Target, a thioredoxin-like fold domain-containing protein from the TACK group: MKLSAQNREKKMKLKLFWRKECKMCTPAKTACARLEKEGIEVEYFDVDTVEGMAEAAFYEVSSTPTTIVVDRRGNEVASWRGEAPEVEAILRLQGRS

Starting binder, a nanobody (VHH), numbered sequentially: QVQLQESGGGLVEAGGSLRLSCLGSGLDLSDNAVGWFRQAPGKEREFVASIRGSGGTTNYADSVKGRFTISRDNAKNTVYLQMSSLKPEDTAVYYCAGKLSARSLVWGQGTQVTVSS

A model of the two together, with the target as the first chain:
Amino acid sequence: MKLSAQNREKKMKLKLFWRKECKMCTPAKTACARLEKEGIEVEYFDVDTVEGMAEAAFYEVSSTPTTIVVDRRGNEVASWRGEAPEVEAILRLQGRS
Amino acid sequence: QVQLQESGGGLVEAGGSLRLSCLGSGLDLSDNAVGWFRQAPGKEREFVASIRGSGGTTNYADSVKGRFTISRDNAKNTVYLQMSSLKPEDTAVYYCAGKLSARSLVWGQGTQVTVSS
């Protein structure tokens, strides 16, 4: 996990990069679904589409699953690359314990 | 109105060089991530290279590393792709794309590069 205290925002968003033939993507989707129930916005990007591939390139995503936490301007605050995200760590970024 | 305009494509011999340009209108390329993508006939569009942030961090697809260089001229609001050691496999329409916001991409119209053997 990468974290910057200066970039914490109350209403952060998640970007989940995934593909269909990806066994580790199921735990990542499950984690993101739980975060959606907590009120966190999640965008899902299939990296095998043109738009998903382009978005992945701009966040330097080289593996799936990858989850990137972004602020309102789209700047990366934290990421889990090649692994499912840590739900409690993301909740702490939103100011939850 | 936000637009990206590619130029510099053409026909070149294998082993040759070509420089593509991506000119921004209404989008400040110095503050936004910009990338080059390409699409060969019958193939899916693929990533080629990107430059992002004020520090100009670059990233390249493995197939072009060591042969292509992305760069930016902020005074001209232009991003370049310098292509060297070109191969027939590099034949494609080349597109630039820019991140306008957290959710939006802007695409150019594309420029054809044809590499003959």

The site centred on a helical stretch of the target, where V50, M53, A54, A57, F58 and Y59 offered packing surface beside the acidic E51, E55 and E60. Neighbouring strands and loops contributed K13, K15, E41, E43 and V70 to N75. All structures and changes in binding were computed, and none was measured. Each round edited the template, meaning the best binder so far, and was compared with it.

## Round 1: R52F and L105Y

Binder R52 (CDR2) formed a salt bridge with target E60, and binder L105 (CDR3) packed against target F58. The model indicated greatly impaired binding for R52F with L105Y, and the template was kept. No reliable complex emerged. Two aromatic rings may have been hard to accommodate, but their effects could not be separated.

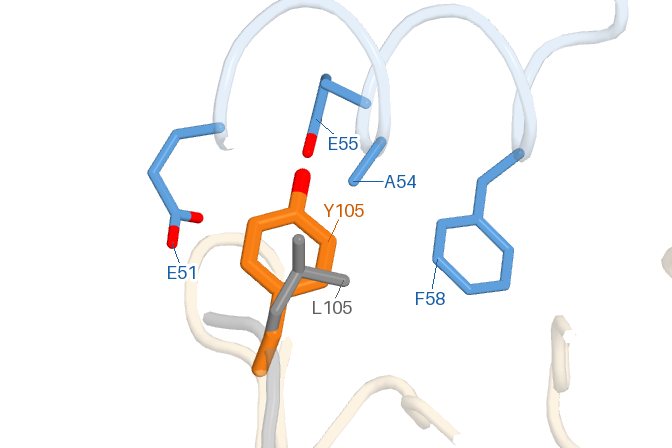
L105Y laid onto the template's pose near E51, A54, E55 and F58, with the old side chain gray, the new one orange and target residues blue. Throughout, dashed lines are the polar contacts of just the one model drawn; only those that persist from model to model count as bonds in the text.

## Round 2: R103D

Binder R103 (CDR3) made salt bridges with target E41 and E43 but lay near the like-charged K13. R103D was predicted to strengthen the interface and became the template. The aspartate paired with K13 while sitting near both glutamates. Relief of repulsion from K13 may have outweighed the lost bridges.

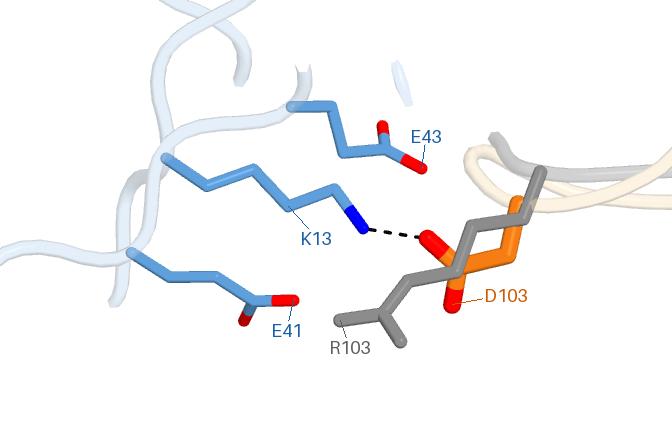
R103D with target K13, E41 and E43.

## Round 3: N59Y and K99L

Binder N59 (CDR2) grazed target E60. Binder K99 (CDR3) bridged to target E55, lay near K15 and packed against F58 and Y59. In the model, N59Y with K99L hurt binding, and neither was kept. The tyrosine hydrogen-bonded to E60, and the leucine retained the aromatic packing without the salt bridge. Binder R45 and A97 lost their packing on target M53 and F58, respectively, suggesting a less snug fit.

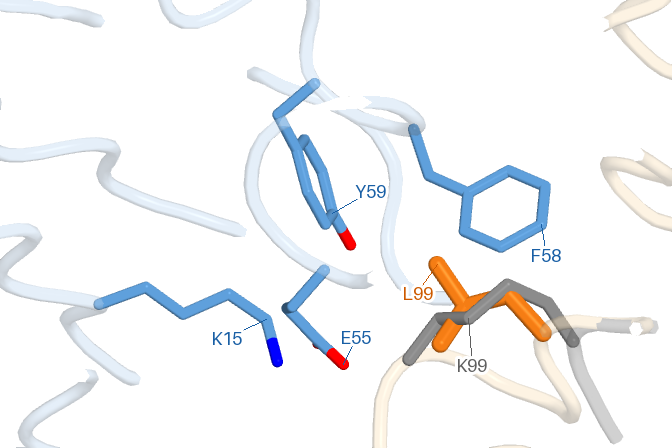
K99L with target K15, E55, F58 and Y59.

## Round 4: D103E and L105R

Binder D103 paired with target K13, and binder L105 rested on target A54 and F58. The predicted outcome of D103E with L105R was a loss of engagement, so the template stood. The glutamate still reached K13, while the arginine kept the packing and added salt bridges to E51 and E55. These contacts did not explain the loss, although partly burying a charge can cost more than its pairing returns.

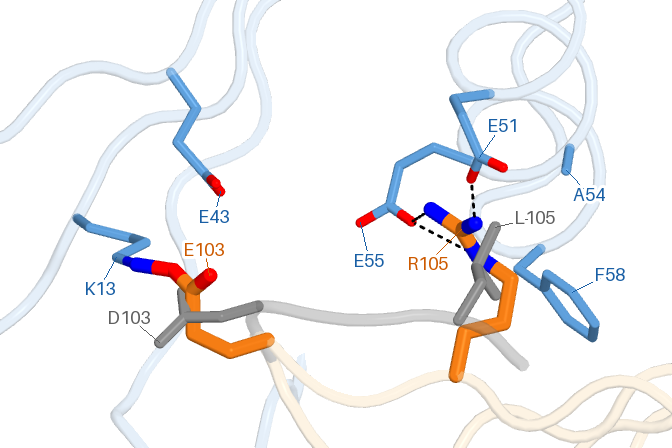
L105R and D103E with target K13, E43, E51, A54, E55 and F58.

## Round 5: G35R and K99R

Binder G35 (CDR1) only brushed target F58, while binder K99 contacted target E55, F58 and Y59. G35R with K99R was computed to be strongly unfavorable and was discarded. The complex could not be placed with confidence. Glycine has no side chain, so an arginine at 35 may have lacked room.

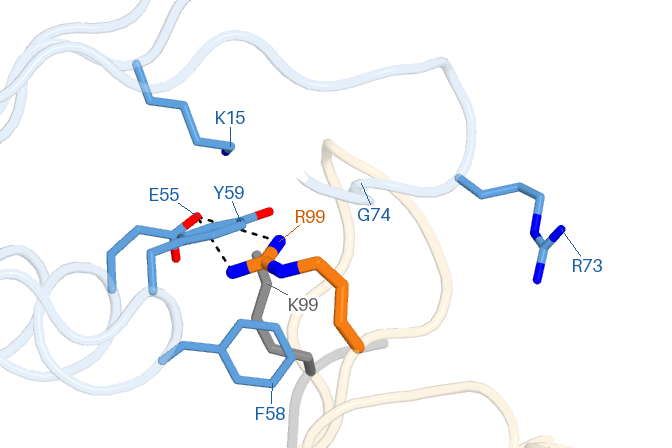
K99R with target K15, E55, F58, Y59, R73 and G74.

## Round 6: R52K and L105Y

Binder R52 was ion-paired with target E60, and binder L105 lay against target A54 and F58. Modelling of R52K with L105Y gave much poorer binding, leaving the template unchanged. The lysine made only glancing contact with F58 and E60, while the tyrosine hydrogen-bonded to E55 and packed against E55 and F58. Binder F37, A97 and W107 lost contacts with target A57, F58 and E51, respectively. The bulkier ring may have displaced the helix, though it was not tested alone.

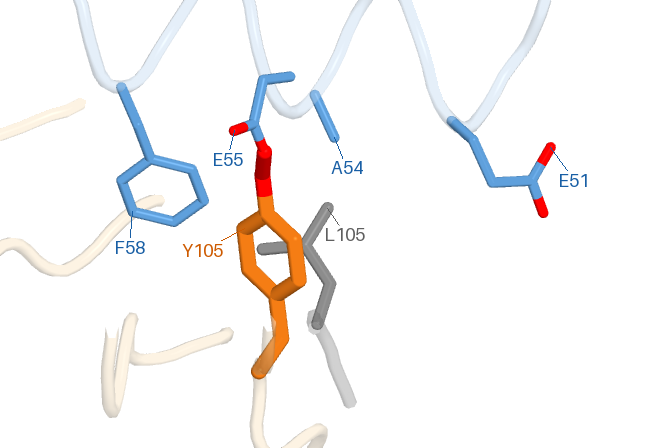
L105Y with target E51, A54, E55 and F58.

## Round 7: G35R and A102Y

Binder G35 lay at the edge of target F58, and binder A102 (CDR3) made a backbone hydrogen bond to target K15. The model suggested that G35R with A102Y severely weakened the interface, and both were dropped. No dependable pose was obtained. Each edit put a large side chain in place of a very small residue, making crowding plausible.

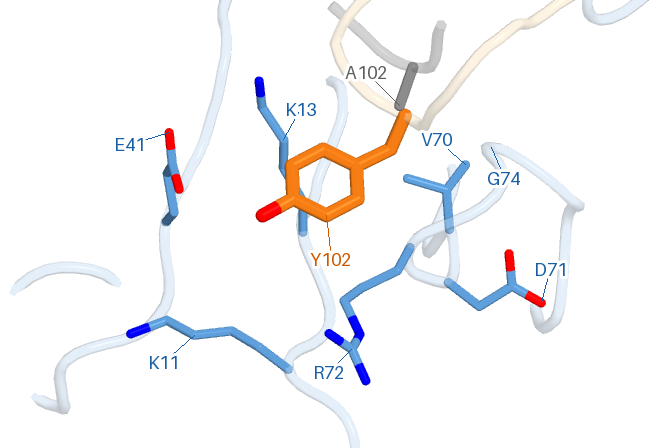
A102Y with target K11, K13, E41, V70, D71, R72 and G74.

## Round 8: R52I and L105I

In the template, binder R52 still bridged to target E60, and binder L105 covered target A54 and F58. R52I with L105I helped predicted binding, and both were carried forward. I52 packed against F58 and E60, and I105 against A54, E55 and F58. Binder N59 gained a hydrogen bond to E60, although A97 lost its packing on F58. Compact aliphatic side chains probably suited the surface around F58, but neither edit could be credited alone.

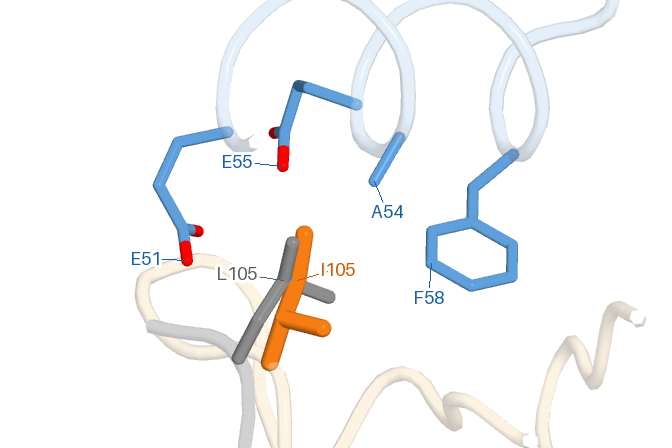
L105I with target E51, A54, E55 and F58.

## Round 9: G35T and I105F

Binder G35 had marginal contact with target F58, whereas binder I105 packed against target A54, E55 and F58. For G35T with I105F, the modelled outcome was a large loss, and the template was retained. There was no reliable pose to inspect. Both edits added volume beside F58, where space may have been limited.

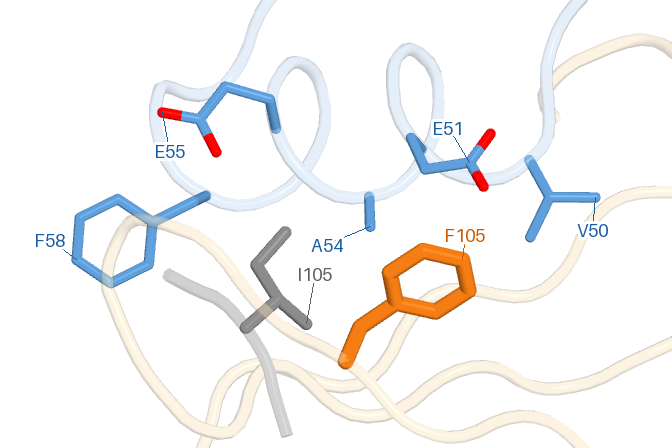
I105F with target V50, E51, A54, E55 and F58.

## Round 10: K99R

Binder K99 bridged to target E55 and packed against F58, close to the positive K15. K99R was predicted to be about neutral and was not adopted. The arginine gave up the bridge but left the vicinity of K15, packed against F58 and Y59, and hydrogen-bonded to Y59. These changes apparently balanced, which pointed to G35R as the likelier cause of the loss in round 5.

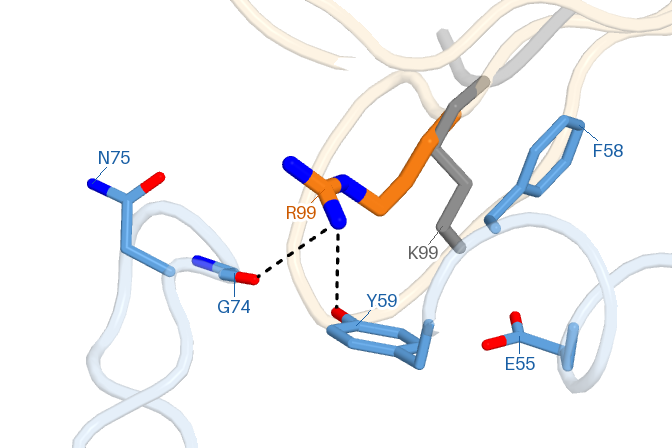
K99R with target E55, F58, Y59, G74 and N75.

## Round 11: A97L and D103V

Binder A97 (CDR3) lightly contacted target F58, and binder D103 paired with target K13 near E43. The calculation returned sharply impaired binding for A97L with D103V, and neither was retained. No confident complex formed. Crowding by the leucine or disturbance of CDR3 by the valine could have been responsible.

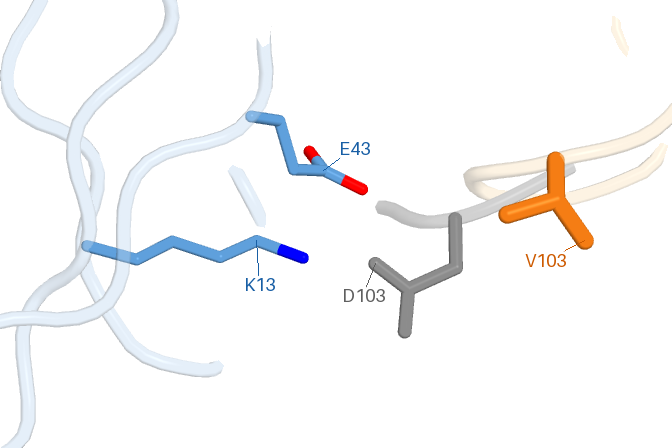
D103V with target K13 and E43.

## Round 12: D103Y

Binder D103 was attracted to target K13 but shared its charge with nearby E43. According to the model, D103Y left the interface about as strong, and the template stayed. The tyrosine made no persistent target contact. The K13 bridge therefore appeared dispensable, perhaps because repulsion from E43 offset it, and the gain in round 2 may have come mainly from removing arginine.

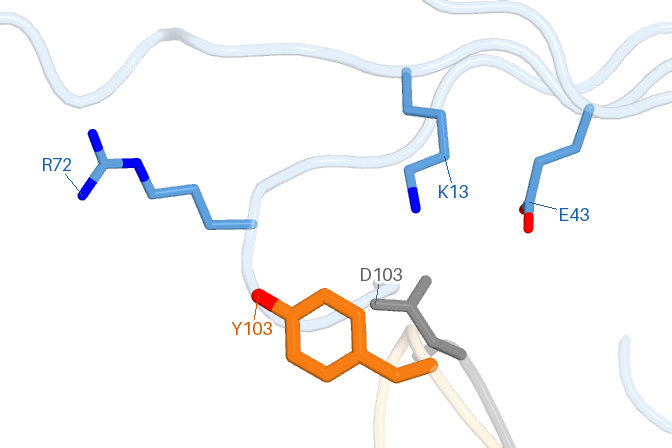
D103Y with target K13, E43 and R72.

## Round 13: K99G

Binder K99 lay across target F58 and reached E55. The K99G change badly hurt predicted binding and was rejected. No credible pose remained. Since arginine had been tolerated without the E55 bridge, lost packing or added flexibility in CDR3 was the likelier cause.

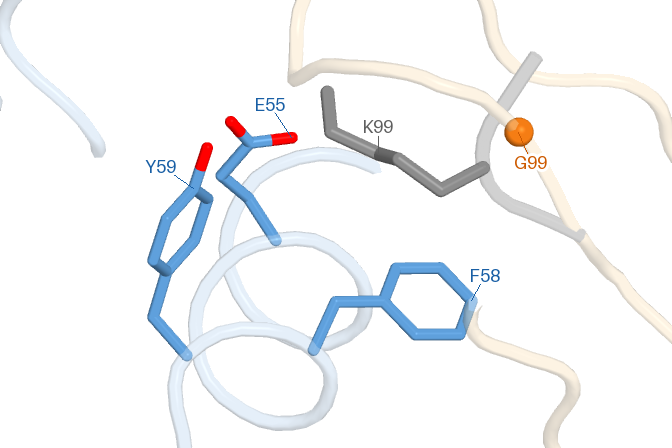
K99G laid onto the template's pose near target E55, F58 and Y59.

## Round 14: K99Y and A102E

Binder K99 contacted target E55 and F58, and the backbone of binder A102 bonded to target K15. Computed engagement fell steeply for K99Y with A102E, so the template was unchanged. The pose was too uncertain to interpret. A rigid ring at 99 or a larger, charged residue at 102 may have misplaced the loop.

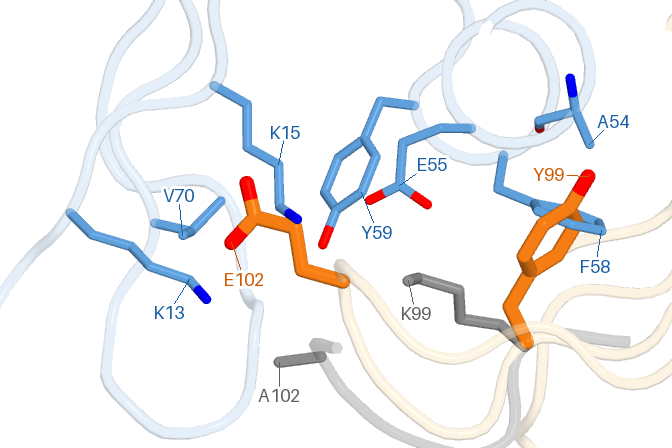
K99Y and A102E laid onto the template's pose near target K13, K15, E55, F58 and Y59.

## Round 15: G35E and I105N

Binder G35 skimmed target F58, and binder I105 packed along target A54, E55 and F58. G35E with I105N was highly unfavorable for modelled binding and was set aside. No trustworthy pose was found. Both edits brought polar groups toward a largely nonpolar patch, where shedding water would probably be costly.

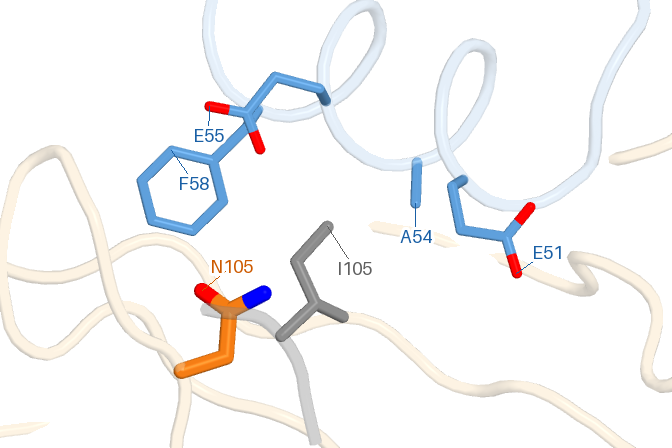
I105N with target E51, A54, E55 and F58.

## Round 16: A97T and D103G

Binder A97 sat at the fringe of target F58, and binder D103 bridged to target K13. Model output for A97T with D103G showed far weaker binding, and the template was kept. The binder had no well-defined placement. Given round 12, bulk at 97 or a loosened loop seemed a likelier cause than the missing bridge.

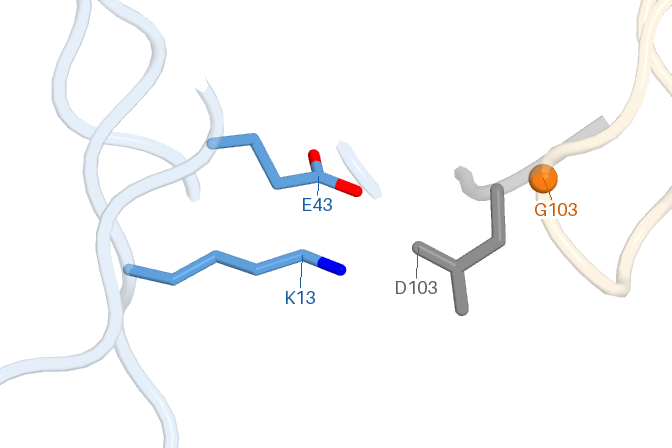
D103G with target K13 and E43.

## Round 17: K99R and S101D

Binder K99 engaged target E55 and F58, whereas binder S101 (CDR3) had no lasting target contact. The model indicated that K99R with S101D strengthened the interface, and both were adopted. R99 packed against F58 and Y59, while D101 just reached the target's R72 to G74. Binder A102 gained backbone hydrogen bonds to target K13 and R72, and binder F47 gained packing on M53. Because K99R alone had been neutral, S101D probably supplied the gain, at least alongside R99, perhaps by drawing CDR3 toward the positive R72 and R73.

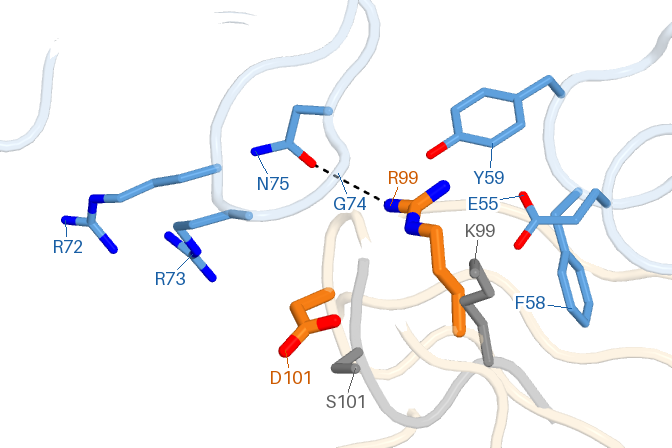
K99R and S101D with target E55, F58, Y59, R72, R73, G74 and N75.

## The resulting design and the target's preferences

The best design overall carried R52I, K99R, S101D, R103D and L105I: QVQLQESGGGLVEAGGSLRLSCLGSGLDLSDNAVGWFRQAPGKEREFVASIIGSGGTTNYADSVKGRFTISRDNAKNTVYLQMSSLKPEDTAVYYCAGRLDADSIVWGQGTQVTVSS

Its interface was confidently modelled, and its predicted binding far exceeded that of the starting nanobody.

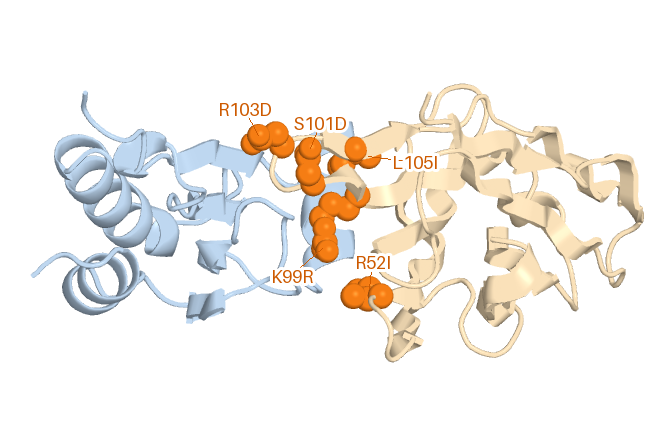
The final complex, with the target pale blue, the binder pale orange and side chains that differ from the start as orange spheres.

The predictions favored close nonpolar packing on the target helix. Binder framework residues F37, R45, F47 and W107, which were never varied, covered target V50, M53, A54 and A57, while binder A33, F37, R99 and I105 surrounded F58. Isoleucine at 52 and 105 was favored as a pair, with binder N59 hydrogen-bonding to target E60. Position 99 suited a long lysine or arginine, and not glycine.

Toward the target's basic edge, the predictions favored aspartate at binder 101, near R72 and R73, and the unedited binder D31 formed a salt bridge with R73. Binder A102 supplied backbone bonds to target K13, K15 and R72. At 103, aspartate was preferred to arginine, and tyrosine served about as well as aspartate.

The predictions argued against enlarging binder G35, A97 or A102, and against aromatic or polar residues at 105, although each was tested only alongside another edit. Overall, they favored a snug fit around target F58 over additional salt bridges to the helix.